# A nanobody against a Flavobacterium DUF4907 protein

Our target was a DUF4907 domain-containing protein from Flavobacterium: MKNQFIVVLIIVCLIGCRKEPQFSTATFQTRNGWGYTIAINKKVVIKQSIIPTVVGNQSFVTKKEALKTAAVVLRKLKRFGNPTLTKNEIDSLQITYQHE

Our starting nanobody was this: QVQLQESGGGLVQAGGSLRLSCAASGNLSGLLMMGWYRQAPGKEREFVAGIFTVGVTLYADSVKGRFTISRDNAKNTVYLQMNSLKPEDTAVYYCAVVLLDESRGGQYIQYWGQGTQVTVSS

Predicted starting complex, target first:
Amino acid sequence: MKNQFIVVLIIVCLIGCRKEPQFSTATFQTRNGWGYTIAINKKVVIKQSIIPTVVGNQSFVTKKEALKTAAVVLRKLKRFGNPTLTKNEIDSLQITYQHE
Amino acid sequence: QVQLQESGGGLVQAGGSLRLSCAASGNLSGLLMMGWYRQAPGKEREFVAGIFTVGVTLYADSVKGRFTISRDNAKNTVYLQMNSLKPEDTAVYYCAVVLLDESRGGQYIQYWGQGTQVTVSS
């Protein structure tokens, strides 16, 4: 019994002592479309309800476009610590939006 | 407005250590993370380390295991402990913060400090 408890404690400690953050993305429905979230260790740190850089506070038309954009943001966060998207980056994703 | 004040740079021999500090002041509403970037002569500015408000840290591969970022939440101050310094770590080190601008449905904006020189002699 004591040896099984010690082994379980060691395994829990090794899991809990990992230093690498765990990132995830998800989508959520907005009034007019879709947004995305990015979470670190199960805690949401980014909640983006509209397409960045685009005039008119427009949501993503589809889940797929929201996830595609979130993937770019996540890569930027993990590699460069920078969640900011430029107009050029949005344009390169070919996101559907109205130009009004 | 956000203001960032870096300190702690200087000249150090290879293998040595330095500790950088950055005090942030002004309106920090929407703070996502604080971090450090560096720019060596003739090179582009590159990410070094960041700490999110939730306490998670990120490091560039070139500094993992040698540099440690930490934050004093009460003082809105971030620290970069730089150990085992190499000549290639020579650069101007910039503090940066990332804030959410809620006025336009949420765009993240980076603000920069003035920079502090770190020189590692061989």
């Amino acid at each position: 019994m004591k040896n099984q408890f010690i082994v379980v404690l060691i395994i829990v400690c090794l899991i809990g002592c990992r230093k690498e953050p765990q990132f995830s993305t998800a989508t959520f429905q907005t009034r007019n479309g879709w947004g995305y979230t990015i979470a670190i260790n199960k805690k949401v740190v980014i909640k983006q309800s509209i397409i960045p850089t685009v005039v008119g506070n427009q949501s993503f038309v589809t889940k797929k476009e929201a996830l595609k954009t979130a993937a770019v943001v996540l890569r930027k966060l993990k590699r460069f610590g920078n969640p900011t998207l430029t107009k050029n980056e949005i344009d390169s994703l070919q996101i559907t939006y109205q130009h009004e | 407005q956000v203001q960032l004040q870096e300190s702690g740079g200087g000249l150090v021999q290879a293998g040595g250590s330095l500790r950088l500090s950055c005090a942030a002041s002004g309106n920090l509403s929407g703070l996502l993370m604080m971090g450090w970037y560096r720019q060596a002569p003739g090179k582009e500015r590159e990410f070094v380390a960041g700490i999110f408000t939730v306490g998670v840290t990120l490091y560039a591969d070139s500094v993992k295991g040698r540099f440690t970022i930490s934050r004093d939440n009460a003082k809105n101050t971030v620290y970069l402990q730089m150990n085992s310094l190499k000549p290639e770590d020579t650069a101007v080190y910039y503090c940066a913060v990332v804030l959410l601008d809620e006025s336009r449905g949420g765009q993240y904006i980076q603000y920069w400090g003035q920079g502090t020189q770190v020189t590692v002699s061989s």

The site combined the target's strand residues Phe23, Ile40 and Lys43 to Gln48, a helix bearing Leu77 and Phe80, and loops around Ile50 and Pro83. The binder's CDR2 lay against Phe23, Ile40, Lys43 and Leu77, CDR1 met Val45 and Ile46, and CDR3 reached Gln48 and Pro83. Framework residues covered Phe80 and Gly81. Numbering ran sequentially along each chain, without an antibody scheme.

Every structure and outcome here came from computation, and none from experiment. We compared each design with the parent sequence, meaning the best one up to that point.

## The binding loops and the target's strands

We began in CDR2 with V54E+V56A, where Val54 rested on the target's Lys43 and Val56 on its Ile40. Once both replacements were made, the binder was predicted to grip about as tightly as the parent sequence. Glu54 and Ala56 kept those contacts, and a glutamate beside a lysine brought no evident benefit.

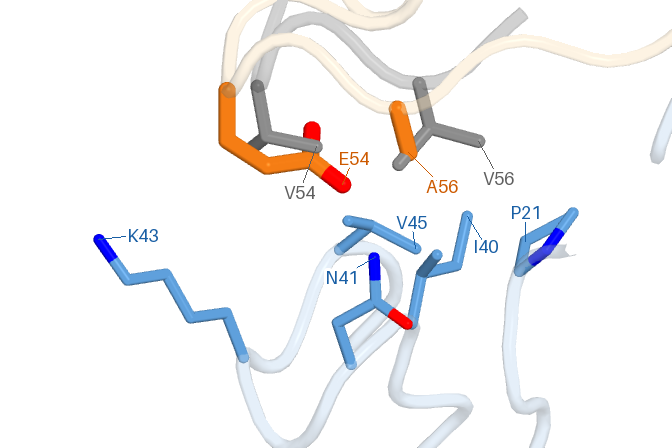
V54E+V56A near the target's Ile40, Lys43 and Val45, with old side chains gray, new ones orange and target residues blue. Here and below, any dashes link polar atoms that lie close in one sampled model; the text goes by what most predictions agree on, which may be fewer bonds.

In CDR3, G106A replaced a glycine whose backbone hydrogen-bonded to the target's Gln48. Predicted binding strength seemed level with the parent's. The alanine gave up that bond and leaned on the target's Ile50, perhaps an even trade.

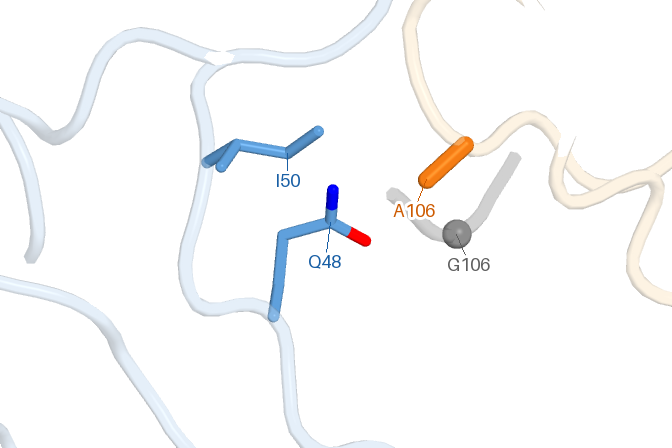
G106A beside the target's Gln48 and Ile50.

V54T returned to the valine on the target's Lys43. When we introduced it, what we saw in the model was steady binding. Threonine only brushed the target's Lys43 to Val45, while the binder's Val56 picked up Val45 and its Phe52 lost Leu77. Position 54 appeared tolerant.

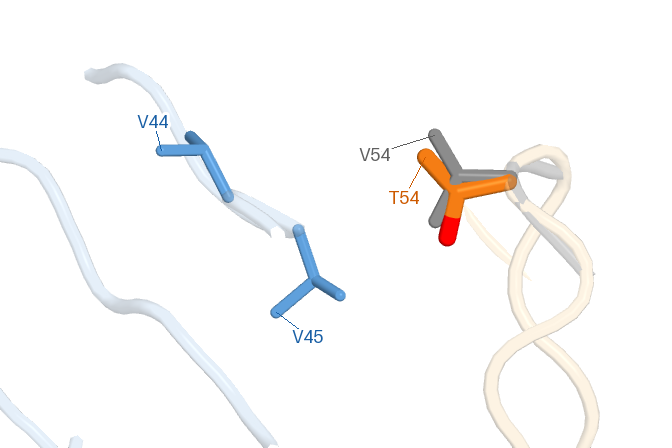
V54T near the target's Val44 and Val45, with the old binder laid onto the new pose.

L32P+R104K changed a CDR1 leucine lying on the target's Val45 and Ile46, and a CDR3 arginine with no lasting contact. The computed outcome against the parent was flat for binding. Pro32 merely grazed Val45 and Lys104 stayed free. New contacts, including one from the binder's Tyr108 to the target's Lys47, may have compensated.

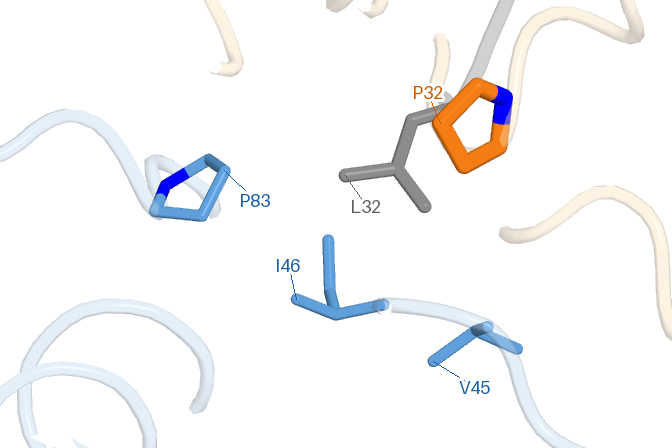
L32P near the target's Val45, Ile46 and Pro83.

## Leu58 and the CDR3 loop

In L58P+G105A, the old leucine sat on the target's Phe23, and the glycine skimmed its Ile50 and Asn57. With these replacements, the binder was expected to grip more loosely than the parent. Ala105 settled on Ile50, but Pro58 lost hold, and the binder's Tyr37 lost its bond to the target's Gly81. Proline fits poorly in strands and was the likelier cause, though we never saw it alone.

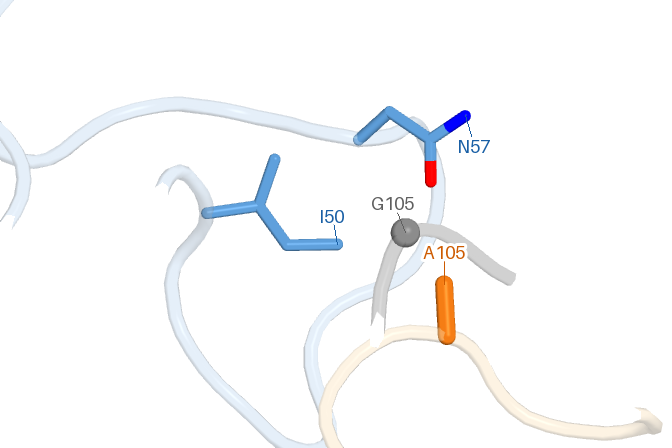
G105A beside the target's Ile50 and Asn57.

V54I+G106S+Y108F changed the valine on the target's Lys43, the glycine bonded to its Gln48, and a tyrosine that covered its Ile46 and Pro83 and made a backbone hydrogen bond to Thr84. Modelled binding strength seemed unchanged. Those contacts all survived, with Ile54 adding the target's Val45 and Ser106 its Ile50. The tyrosine hydroxyl looked dispensable.

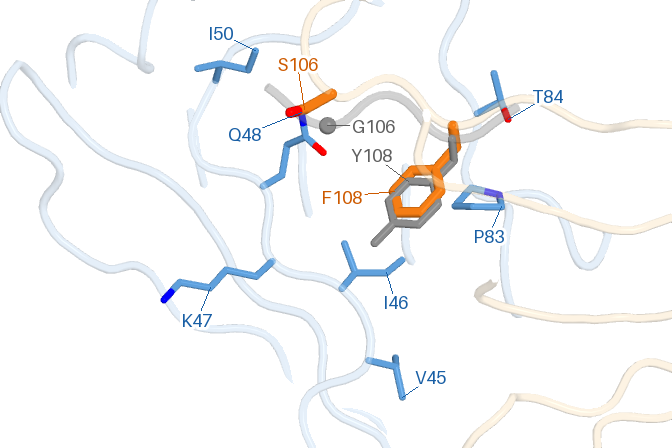
Y108F and G106S among the target's Ile46, Gln48, Ile50, Pro83 and Thr84.

R104Y put an aromatic ring in place of the unengaged arginine. What we saw was steady predicted binding. Tyr104 hardly reached the target's Asn57, so this side chain probably mattered little.

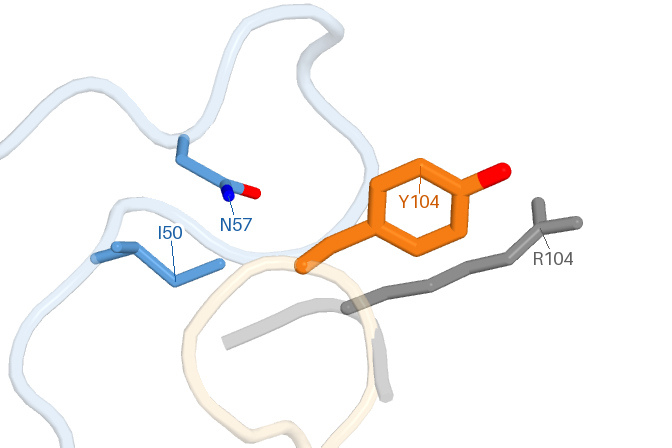
R104Y near the target's Ile50 and Asn57.

Y108R replaced the ring lying across the target's Ile46 and Pro83. Against the parent, the computed outcome was positive for binding, and this design became the parent sequence. Arg108 hydrogen-bonded to the target's Gln48 and lay against Thr84, while the binder's Val56 gained Val45 and its Leu58 gained Ile40. A long hydrogen-bond donor seemed to suit this partly polar spot better than either ring.

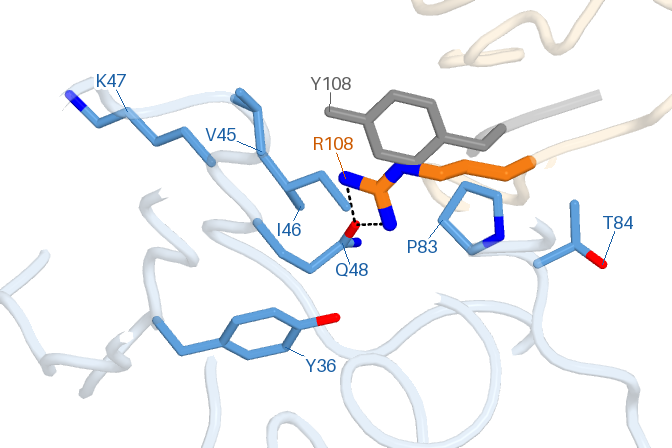
Y108R among the target's Ile46, Lys47, Gln48, Pro83 and Thr84.

## The hydrophobic patch around Ile40 and Val45

Next came F52D+L58F+G106R. Phe52 covered the target's Ile40, Val45 and Leu77; Leu58 met its Pro21, Phe23, Ile40 and Leu77; and Gly106 bonded to its Gln48. Once all three were replaced, the predicted grip was far looser than the parent's. No reliable pose emerged. Burying aspartate among hydrophobic side chains would be costly, but we could not apportion the blame.

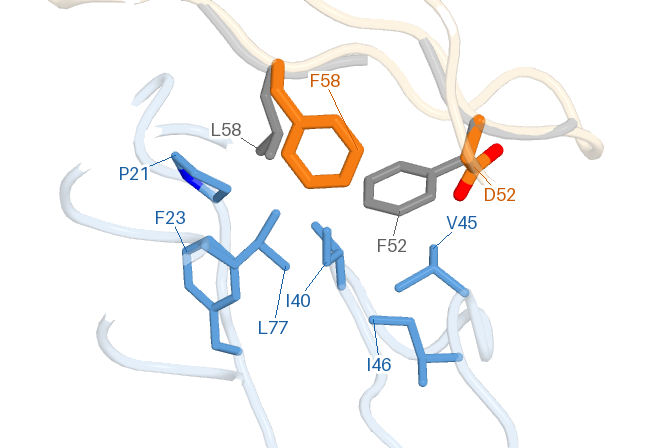
L58F and F52D near the target's Phe23, Ile40, Val45 and Leu77, with the variant laid onto the earlier design's pose.

L32M changed a leucine that by now only grazed the target's Val45, Ile46 and Pro83. Predicted binding strength seemed far lower than the parent's. Met32 pressed on Ile46, the pose moved, and the binder's Val56 lost the target's Lys43 and Val45. The longer side chain may have pushed CDR2 out of place.

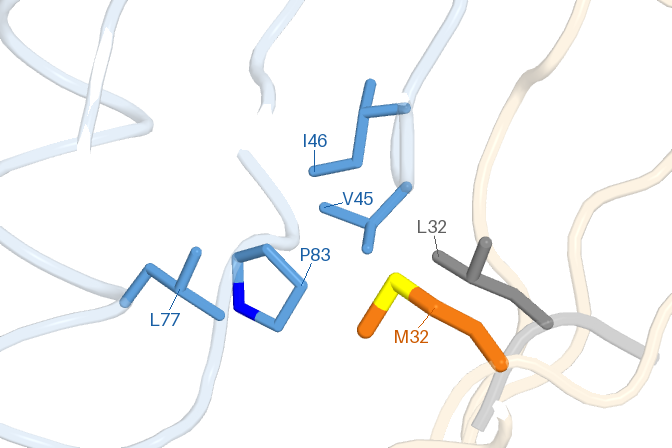
L32M near the target's Val45, Ile46, Leu77 and Pro83.

L32T+V54I changed that same leucine, along with a valine now just brushing the target's Lys43 to Val45. When we introduced the pair, what we saw was tighter predicted binding, and both joined the parent sequence. Thr32 made no lasting contact and Ile54 touched only lightly, but the pose shifted, bringing the binder's Leu31 onto the target's Val45 and its Met33 onto Gly81. A smaller residue 32 may have allowed this, although proline there had not helped, and neither replacement was tested alone.

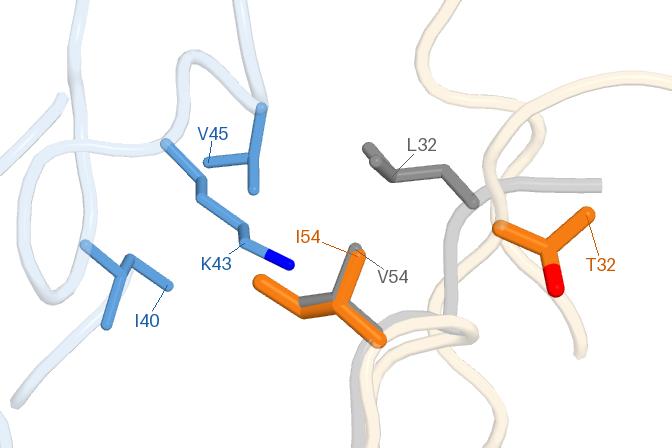
V54I and L32T near the target's Ile40, Lys43 and Val45, with the old binder laid onto the new pose.

F52W+G106L enlarged the ring on the target's Ile40 and Leu77 and replaced the glycine bonded to its Gln48. The computed outcome was strongly negative for binding. Trp52 added the target's Val45 and Leu106 found its Ile50, yet the pose moved and the binder's Tyr37 lost its bond to Gly81. Tryptophan may have been too bulky, though the leucine could have contributed.

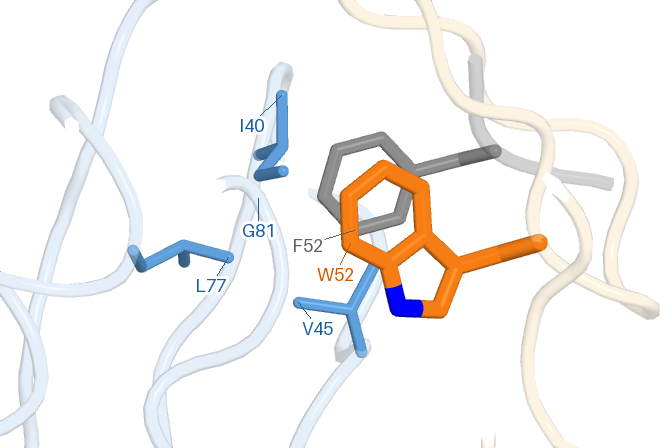
F52W among the target's Ile40, Val45, Leu77 and Gly81.

L58Q+R108K changed the leucine on the target's Phe23 and Leu77, and the arginine bonded to its Gln48 and Lys47 backbone. With both made, the binder was expected to grip far more loosely. The model found no dependable pose. Glutamine put polarity on an oily patch, and lysine lacked arginine's broad hydrogen-bonding head; either might have been responsible.

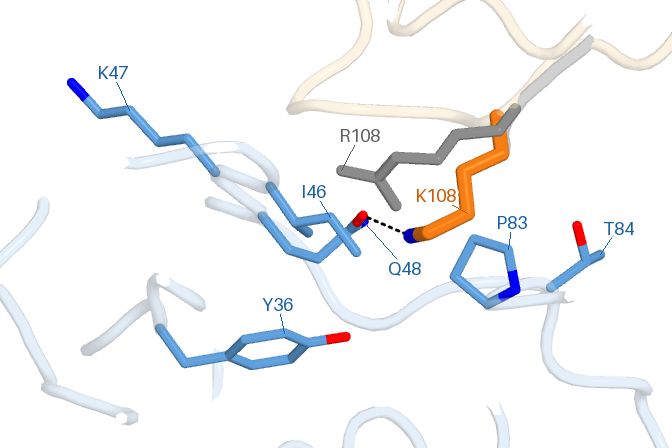
R108K near the target's Ile46, Lys47, Gln48 and Thr84.

## The target's Gln48 to Val55 stretch, and CDR2

G106D replaced only the glycine bonded to the target's Gln48. Modelled binding strength seemed far below the parent's. Asp106 just skimmed the target's Thr53 and Leu85, and both it and the binder's Glu102 were left without a bond to Gln48. Since alanine had dropped the glycine's bond harmlessly, the likelier problem was a charge near the target's hydrophobic Ile50, rearranging CDR3.

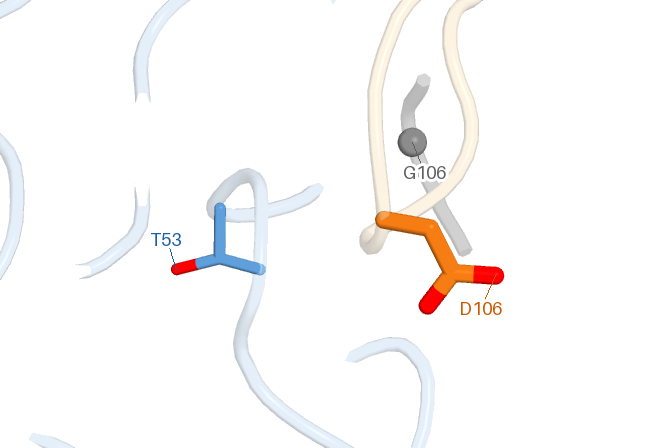
G106D near the target's Thr53, with the old binder laid onto the new pose.

In L58M+L100F+G105L, Leu58 lay on the target's Phe23 and Leu77, Leu100 lay on its Ile46, and Gly105 hovered by the Ile50 loop. What we saw was steady predicted binding. Met58 kept its partners and added Ile40, Leu105 lay along the target's Thr53 to Val55, and Phe100 only grazed Gln48. Contacts lost by the binder's Leu31 and Met33 may have offset the gains.

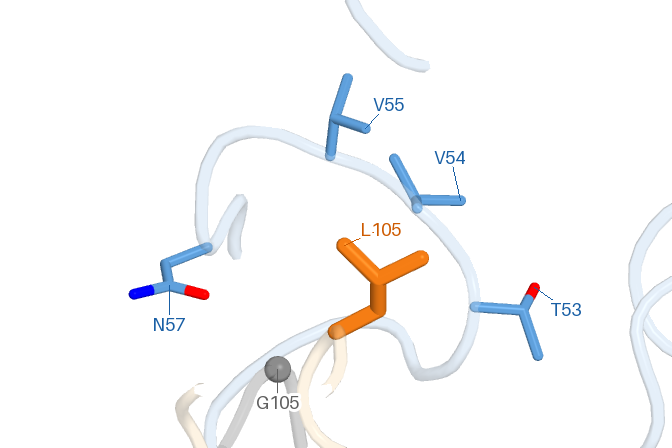
G105L beside the target's Thr53, Val54, Val55 and Asn57.

E102Y replaced a glutamate hydrogen-bonded to the target's Gln48 and Ser49 and to the backbone of Ser49 and Ile50. The computed outcome was heavily negative for binding. Tyr102 made backbone bonds with the target's Lys47 and Ser49, but the glutamate's network vanished, as did the bonds from the binder's Gly106 to Gln48 and its Arg108 to Lys47. The carboxylate had probably anchored the loop in this pose.

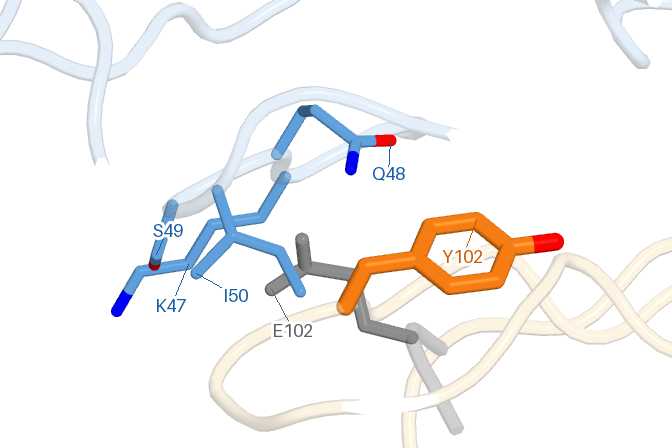
E102Y beside the target's Lys47, Gln48, Ser49 and Ile50.

L100E+G105M+G106M changed the leucine on the target's Ile46, the glycine hovering by its Ile50 loop, and the glycine bonded to its Gln48. Once these were made, the binder was predicted to grip more tightly, and this became the parent sequence. In a shifted pose, Met105 covered the target's Pro52, Thr53 and Val55, Met106 covered Ile50, and Glu100 scarcely met Lys47. Flexible hydrophobic side chains plausibly suited this loop, but earlier designs had reached it without gain, so the credit stayed with the trio.

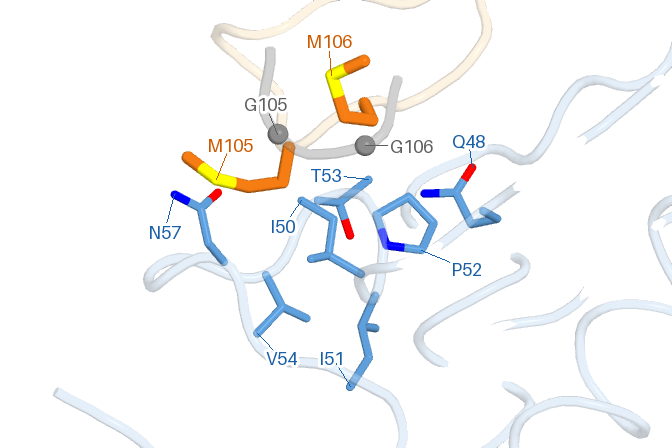
G105M and G106M along the target's Ile50, Pro52 and Thr53.

F52W+I54L changed the ring now spanning the target's Ile40, Val45, Ile46 and Leu77, and the isoleucine on its Val45. Predicted binding strength seemed far lower than the parent's. No trustworthy pose remained. Position 54 had accepted varied residues, so suspicion again fell on tryptophan, which was never tested alone.

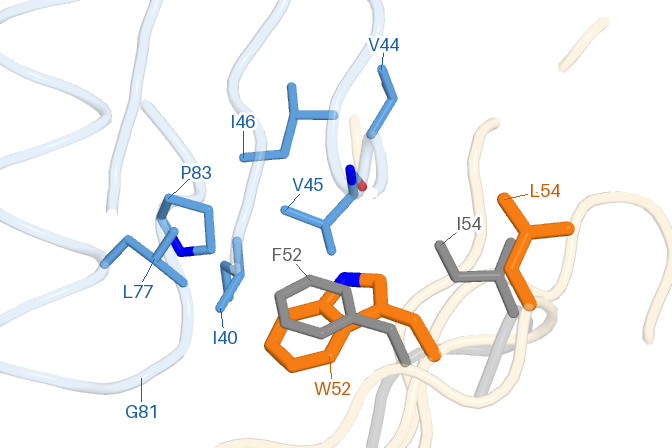
F52W+I54L near the target's Ile40, Val45, Ile46 and Leu77.

## The interface as a whole

The best design carried L32T+V54I+L100E+G105M+G106M+Y108R, with a confidently modelled interface and predicted binding far stronger than at the start.

Its sequence was: QVQLQESGGGLVQAGGSLRLSCAASGNLSGLTMMGWYRQAPGKEREFVAGIFTIGVTLYADSVKGRFTISRDNAKNTVYLQMNSLKPEDTAVYYCAVVLEDESRMMQRIQYWGQGTQVTVSS

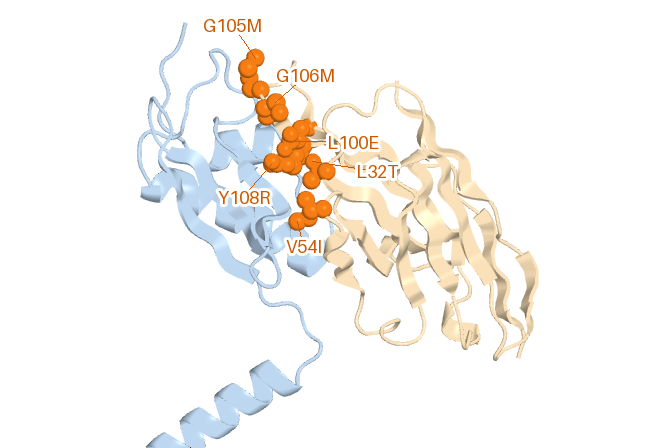
The final complex, with the target pale blue, the binder pale orange and side chains differing from the start as orange spheres.

So what did this target want? The predictions favored hydrophobic cover for its Phe23, Ile40, Val45 and Leu77, supplied by the binder's Phe52 and a leucine or methionine at 58, with Ile54 and Val56 alongside. The framework's Tyr37 and Phe47, never varied, held the target's Phe80 and Gly81. In CDR3, the predictions favored Arg108 bonding to the target's Lys47 and Gln48, keeping Glu102, and methionines at 105 and 106, together with Glu100, for the Ile50 to Val55 loop. Short side chains were acceptable at binder position 32, and positions 54 and 104 were forgiving.

The clearest replacements to avoid were L32M, E102Y and G106D, each sharply unfavorable alone in the predictions. Aspartate or tryptophan at 52, proline, glutamine or phenylalanine at 58, arginine or leucine at 106, and lysine at 108 also deserved caution, though they appeared only alongside other changes.